# Editing a minibinder against a bacterial thioesterase superfamily protein

The target is a thioesterase superfamily protein from Gammaproteobacteria, possibly a single domain of it. The site combines a β-strand with neighbouring helices and loops.

Target sequence: MNEHNLQPSLEALRDQLRGWPYARLIGMGVELRNGGLGFRLTYRDELIGNPALPAIHGGVLGGFMELAAQAQILWEVGHELEGLPRVVDFSIDYLRPGRPEDVMADCRVWRQGQRVANIAVVAWQGDPERIIATARGHFLMPAAAHPPRS

Starting 73-residue minibinder: SLEDLSPEDRDLLREHVHALDLPPRLVEPSEAEVEIRPDGSATVVLTLPSGERFRIDIEKRPGGVRTITRRLN

Computed backbone of the complex, before any changes:
Amino acid sequence: MNEHNLQPSLEALRDQLRGWPYARLIGMGVELRNGGLGFRLTYRDELIGNPALPAIHGGVLGGFMELAAQAQILWEVGHELEGLPRVVDFSIDYLRPGRPEDVMADCRVWRQGQRVANIAVVAWQGDPERIIATARGHFLMPAAAHPPRS
Amino acid sequence: SLEDLSPEDRDLLREHVHALDLPPRLVEPSEAEVEIRPDGSATVVLTLPSGERFRIDIEKRPGGVRTITRRLN
């Protein structure tokens, strides 16, 4: 009888994102893809930064990837934290202009001891091999808001 | 700050460096310092109302742009 390793539900994570002002502002969402967590930035014209291309704001894309990293860490931890993981450093390679289309992101997290998470993010549009940006960073973990069950 | 750049310089940077349209947690910095170098690289130092400070280095590369954000405090 299995009982003690609770994974947060996707809906619980969506509820947390609704409490993040910037995630709401840009229209960031979470979904399950291929048995794992994925992130979607739903396109709106307001996300365009360079109308001549056109291209999505680099700052919006960067913010989306950073928030995706934070959300992925919350998902991996499996319980509430006292706050968001705080960025220590975050490096982004912008490889292609973001077209006026949805942006997808996928993350991978490694823990480095109890206080630091190492993360990688890939952002893409349309085909998963059409990568528009990649990112790496380190985040400082806050304390658990509620102790996990045994 | 981005306000201190000429409109022409801002447009040029936006065309080639998307990261100067900064992440939204930086929407209301209490102070922003921008240095653009002759090779097209740039550094932005931001102080948020919270007192948090960040350094953002922007580098042009053959295949695109790289930004490197580091917490200063």

All structures and outcomes here are computed predictions, untested by experiment.

At the start, the binder's fourth strand paired with the target's strand from Val88 to Tyr94, while a binder loop lay against target Tyr22, His57 and Gly58. Each trial edited the incumbent, the best design up to that point. Edits always refer to binder positions.

## Trial 1: H18F/L20I/P24G/T67I

The binder with H18F/L20I/P24G/T67I was predicted to bind more avidly than the starting design. The pose shifted, and binder Gly24 made a backbone hydrogen bond with target Tyr22, where proline, which lacks an amide hydrogen, had only packed. Binder Ile67 kept threonine's backbone bond to target Ile92 and its packing on Tyr94. Binder Phe18 gave up histidine's contact with target Gly58, and binder Ile20 only grazed target Glu66. Elsewhere, binder Leu22 gained target Gln70, while binder Arg25 lost its salt bridge to Glu66. No edit can be credited alone, and all four were carried forward.

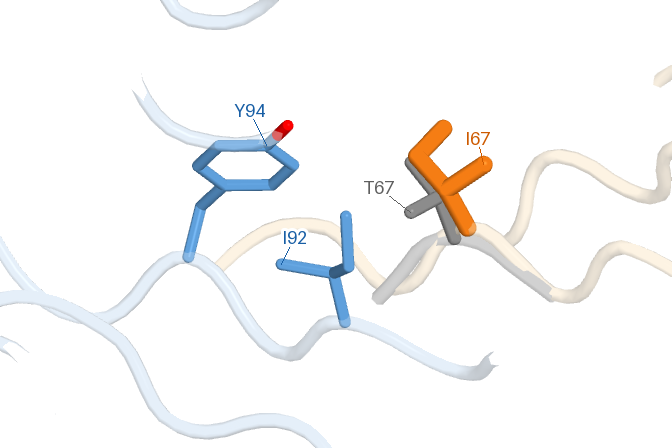
T67I beside target Ile92 and Tyr94, with the old side chain gray, the new one orange and target residues blue. Here and below, any dashes link polar atoms that lie close in one sampled model; the text goes by what most predictions agree on, which may be fewer bonds.

## Trial 2: D4G

Swapped into the incumbent, D4G severely impaired predicted binding. Neither residue at this loop position had a steady hold on the target, yet binder Leu22 lost its packing on target Gln70 and Leu84. Local contacts do not explain this, though glycine may have loosened the binder's N-terminal region. Asp4 stayed.

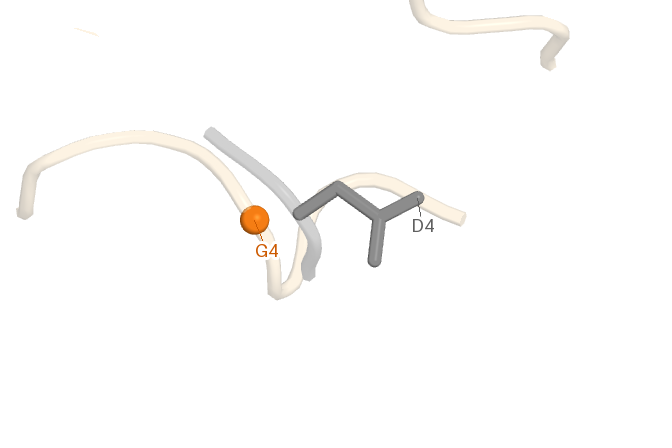
D4G, with no target residue near enough to draw.

## Trial 3: A19D/L22D/V65F/R66H

Computationally, the binder carrying A19D/L22D/V65F/R66H bound far less favorably than the incumbent. It found no reliable placement, so only the old contacts can be read. Binder Ala19 had packed on target Tyr22, and binder Leu22 on Gln70 and Leu84. On the binder's fourth strand, Val65 had paired with target Tyr94 and Arg66 had formed a salt bridge with Asp93. Mostly neutral histidine would replace that charge poorly, but the cause cannot be isolated. The set was dropped.

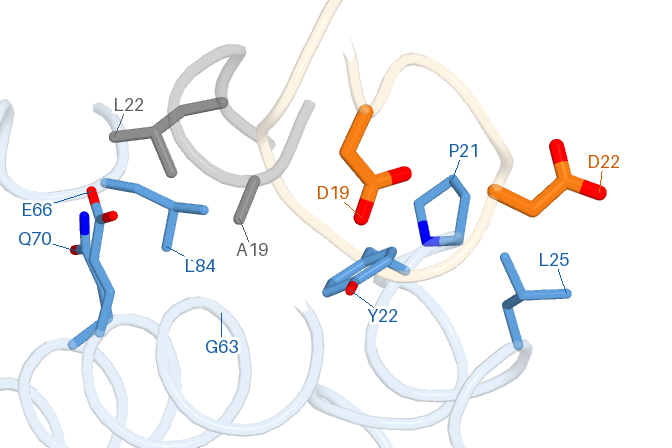
L22D and A19D laid onto the earlier pose, among target residues including Tyr22, Gln70 and Leu84.

## Trial 4: H16F

With H16F, the binder was expected to bind less tightly. His16, in the binder's first helix, had lightly touched a patch including target Gly62, Glu66 and Ile92. Phenylalanine brushed only His57 and Gly59, and in the shifted pose binder Leu12 left target Gly58 and Tyr94. The larger, nonpolar ring perhaps seated the helix less well. Histidine was retained.

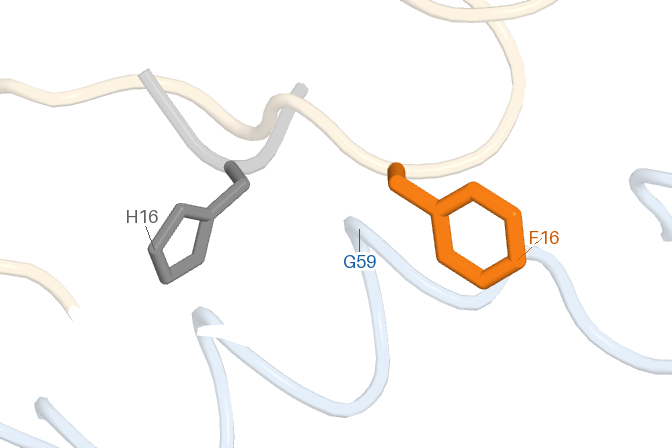
H16F near target Gly59, with the old binder laid onto the new pose.

## Trial 5: P23S

Introducing P23S lowered the binder's predicted affinity. Binder Pro23 had packed on target Leu84, whereas serine only skimmed it and Gly19 through Pro21. The pose moved, again costing the packing of binder Leu12. Losing proline's nonpolar ring or its rigidity may have mattered, and the edit was discarded.

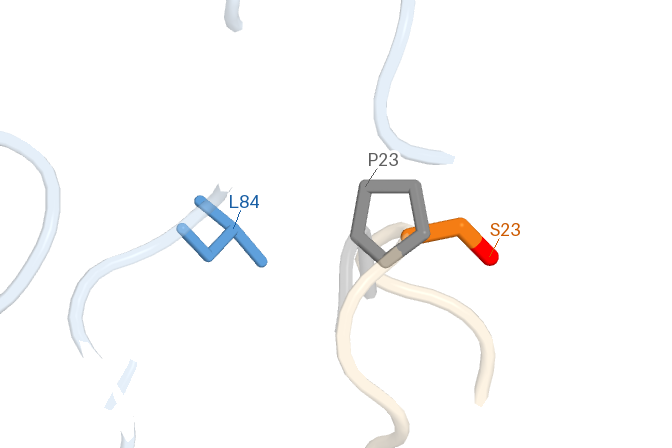
P23S next to target Leu84.

## Trial 6: L22F/E52Q/I68V/T69D

L22F/E52Q/I68V/T69D likely made a much looser binder than the incumbent, according to the prediction. No dependable pose emerged. E52Q removed the charge that had paired with target Arg86. T69D put aspartate, a poor strand former, where the binder's backbone had bonded to target Phe90. L22F enlarged a residue lying against target Gln70 and Leu84, while I68V trimmed a marginal contact. Any of these could have contributed, and none was kept.

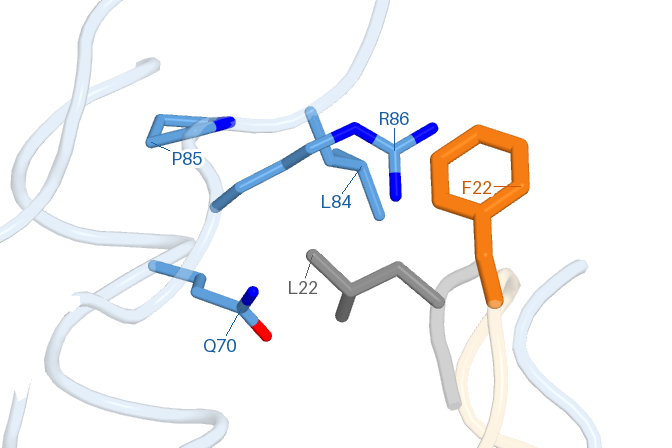
L22F beside target Gln70, Leu84, Pro85 and Arg86.

## Trial 7: L22D

The binder with L22D alone was predicted to bind more avidly than the incumbent. Aspartate gave up leucine's packing on target Gln70 and Leu84 and made no steady contact itself, while binder His16 gained packing on target Ile92. Binder Arg71 stopped packing against the like-charged target Arg86. An acid near Arg86 may be electrostatically helpful, though no salt bridge from Asp22 appeared. L22D was carried forward, and its result suggests that trial 3 suffered from the other edits or their combination.

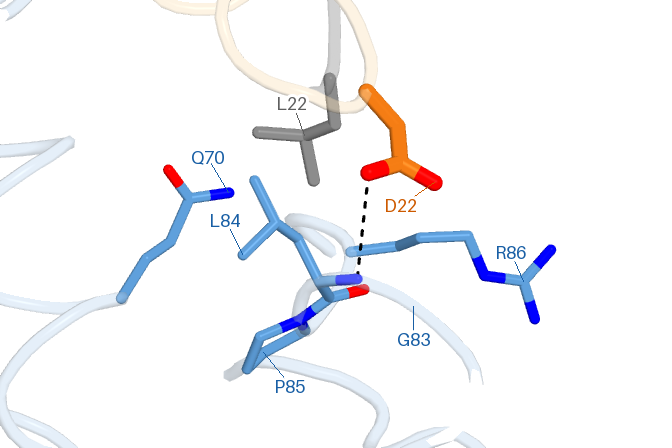
L22D near target Gln70 and Gly83 through Arg86.

## Trial 8: L12E/I20T/G63A/I67V

Applied to the incumbent, L12E/I20T/G63A/I67V impaired modelled binding. Binder Glu12 kept leucine's contact with target Gly58 but lost Tyr94. Binder Thr20 gained a hydrogen bond to target Glu66 and packing on Val87, while binder Ala63 and Val67 behaved much like their predecessors. Reduced nonpolar cover on Tyr94 may have outweighed the new contacts, although no edit was isolated. The incumbent stood.

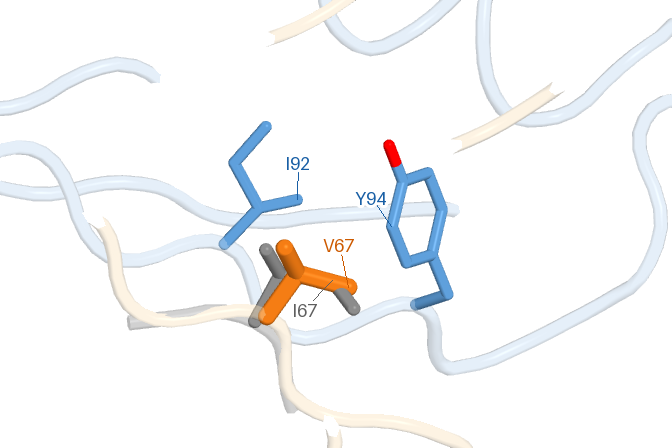
I67V against target Ile92 and Tyr94.

## Trial 9: L12P/E15R/F54N/G63N

In the computation, the binder carrying L12P/E15R/F54N/G63N bound much less favorably. Binder Pro12, a likely helix breaker, lost leucine's packing on target Gly58 and Tyr94. Binder Arg15 lost glutamate's hydrogen bond to target Tyr22 and scarcely reached Gly59 and Val60. Binder Asn54 abandoned phenylalanine's contact with target Val87, while binder Asn63 remained peripheral. The damage plausibly had several sources, and the set was discarded.

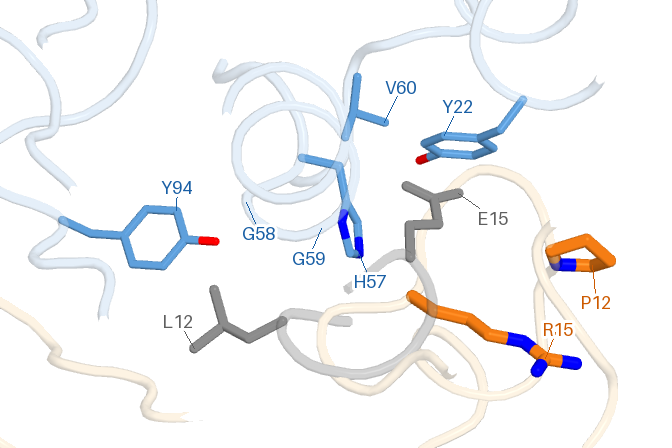
E15R and L12P with target Tyr22, His57 through Val60, and Tyr94.

## Trial 10: G24L

With G24L, the binder was expected to bind less tightly. The backbone bond from binder Gly24 to target Tyr22 disappeared, and leucine found no lasting contact in exchange. This loop may need a backbone conformation that glycine reaches more easily. Glycine stayed.

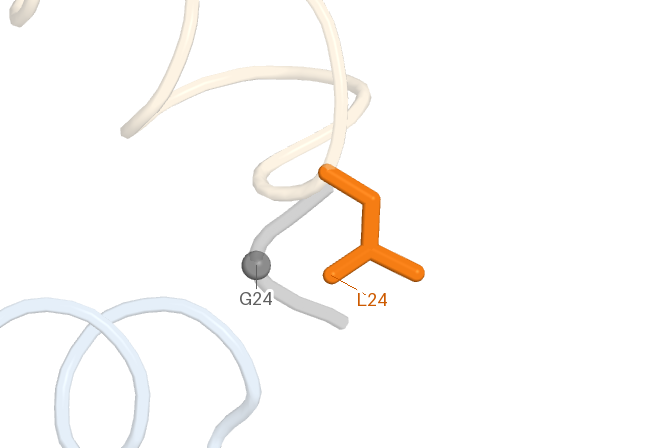
G24L, with the old binder laid onto the new pose and no target residue within drawing range.

## Trial 11: F54Y

Introducing F54Y left predicted affinity about where it was. Tyrosine packed on target Val87 as phenylalanine had, suggesting that the ring supplied the contact and the hydroxyl added little. The incumbent kept Phe54.

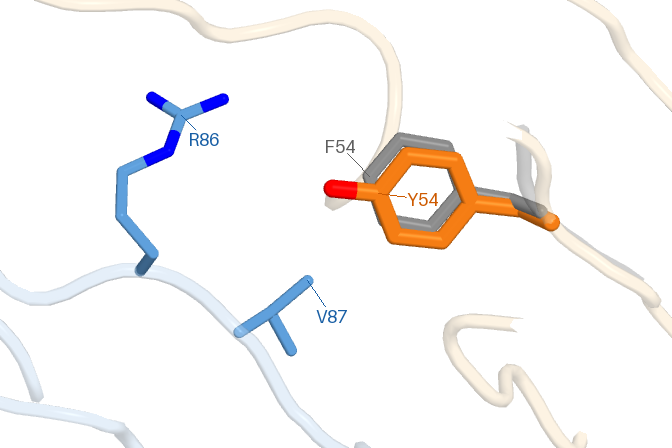
F54Y beside target Arg86 and Val87.

## Trial 12: E15A/P23E/S30E/G63D

By prediction, E15A/P23E/S30E/G63D made a tighter binder than the incumbent. Binder Ala15 traded glutamate's side-chain contacts, including those to target Tyr22, for backbone hydrogen bonds with Gly58 and Gly59. Binder Phe18 gained packing on target Gly62 and Ile92, and binder Ile20 on target Gly63, although binder Asp11 lost His57.

A small residue may have let the helix approach this glycine-rich surface, but it was not tested alone. Of the binder's new acids, Glu23 and Asp63 made only glancing contacts and Glu30 no steady one. Pro23 was evidently replaceable in this context. All four edits were carried forward.

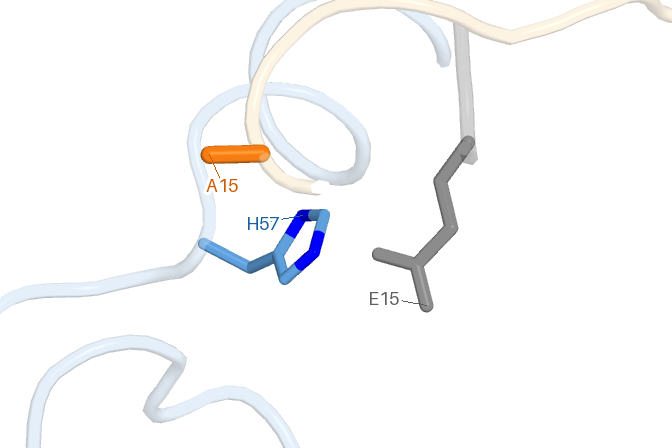
E15A near target His57, with the old binder laid onto the new pose.

## Trial 13: A15L/F18L/G24N/T69V

The binder with A15L/F18L/G24N/T69V was predicted to bind less avidly than the incumbent. Binder Leu15 lost alanine's backbone bonds to target Gly58 and Gly59. Binder Leu18 lay on target His57 and Gly59, missing Gly62, Gly63 and Ile92, which phenylalanine had covered. Binder Asn24 kept the bond to target Tyr22 and added packing on Leu67 and Leu84, and binder Val69 added packing on target Phe90. The losses at 15 and 18 therefore seem the likelier cause. Nothing was kept.

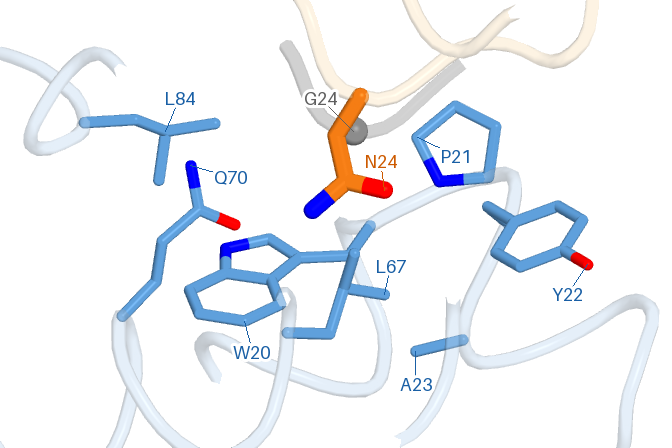
G24N among target residues including Tyr22, Leu67 and Leu84.

## Trial 14: F54Y

Swapped into the newer incumbent, F54Y again made little difference to modelled binding. The ring still packed on target Val87. Elsewhere, binder Leu12 regained target Gly58 and Tyr94 while binder Phe18 lost Gly62, changes that may have offset each other. Phe54 remained.

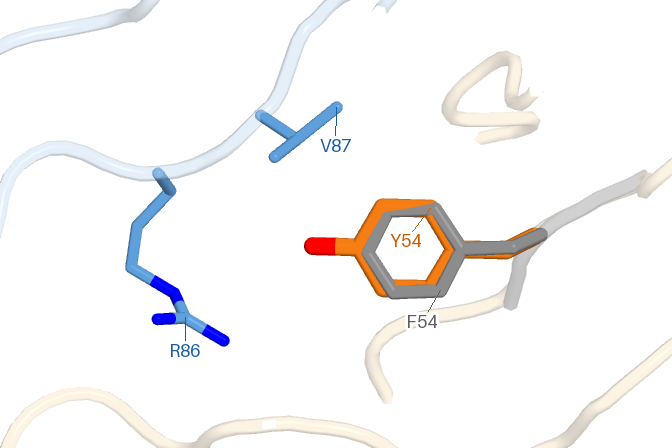
F54Y with target Arg86 and Val87.

## Trial 15: R14T/G24V/R25I/I68H

Computationally, the binder carrying R14T/G24V/R25I/I68H bound less favorably than the incumbent. The pose shifted, with binder Thr14 losing the backbone-mediated bond to target His57 and binder Ile25 losing arginine's packing on Pro21. Binder Val24 packed on target Trp20 and Leu84 but, like leucine earlier, lacked the bond to Tyr22. Binder His68 gained target Asp89. The new packing apparently did not repay the losses, and the set was dropped.

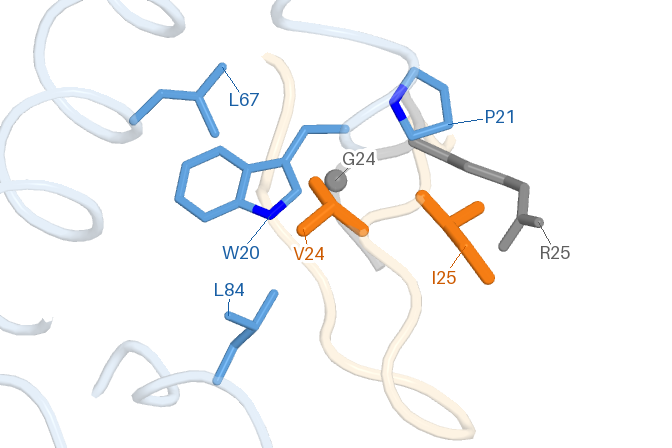
G24V and R25I near target Trp20, Pro21, Leu67 and Leu84.

## Trial 16: R14N

With R14N, the binder was expected to bind about as tightly. Asparagine preserved the backbone-mediated hydrogen bond to target His57, suggesting that arginine's charge was dispensable. The incumbent was unchanged.

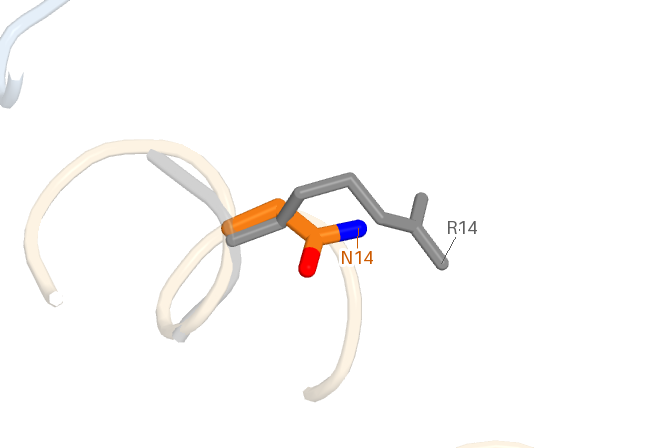
R14N, with no target residue close enough to show.

## What the target wants from a binder

The best design came from trial 12 and carried E15A/H18F/L20I/L22D/P23E/P24G/S30E/G63D/T67I. It was predicted to bind far better than the start, with a confidently modelled interface.

Final sequence: SLEDLSPEDRDLLRAHVFAIDDEGRLVEPEEAEVEIRPDGSATVVLTLPSGERFRIDIEKRPDGVRIITRRLN

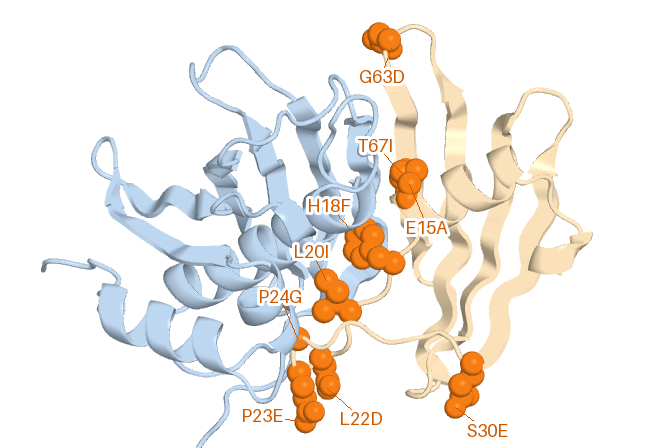
The final complex, with the target pale blue, the binder pale orange and side chains differing from the start as orange spheres.

The predictions favor an intact strand pairing, with binder positions 65, 67, 69 and 71 bonded through the backbone to target Tyr94, Ile92, Phe90 and Val88. Around it, they favor nonpolar cover on target Tyr94 from binder Val65 and Ile67, and either phenylalanine or tyrosine at binder position 54 against target Val87. The preferred design also kept salt bridges from binder Arg66 to target Asp93 and from binder Glu52 to target Arg86, though neither was tested alone.

Against the target's glycine-rich helix, the predictions favor a small residue at binder position 15, with Phe18 and Ile20 lying across the surface, again on evidence from combined edits. Single edits support histidine over phenylalanine at binder position 16, aspartate over leucine at 22 and glycine over leucine at 24. In the final model, binder Asp22 packed on target Arg86 and bonded through its backbone to Leu84, while binder Gly24 held target Tyr22.

The predictions argue against glycine at binder position 4, serine at 23, bulky residues at 15 and branched hydrophobic residues at 24. More tentatively, they disfavor proline within the first helix and edits that remove the salt bridges or weaken the paired strand.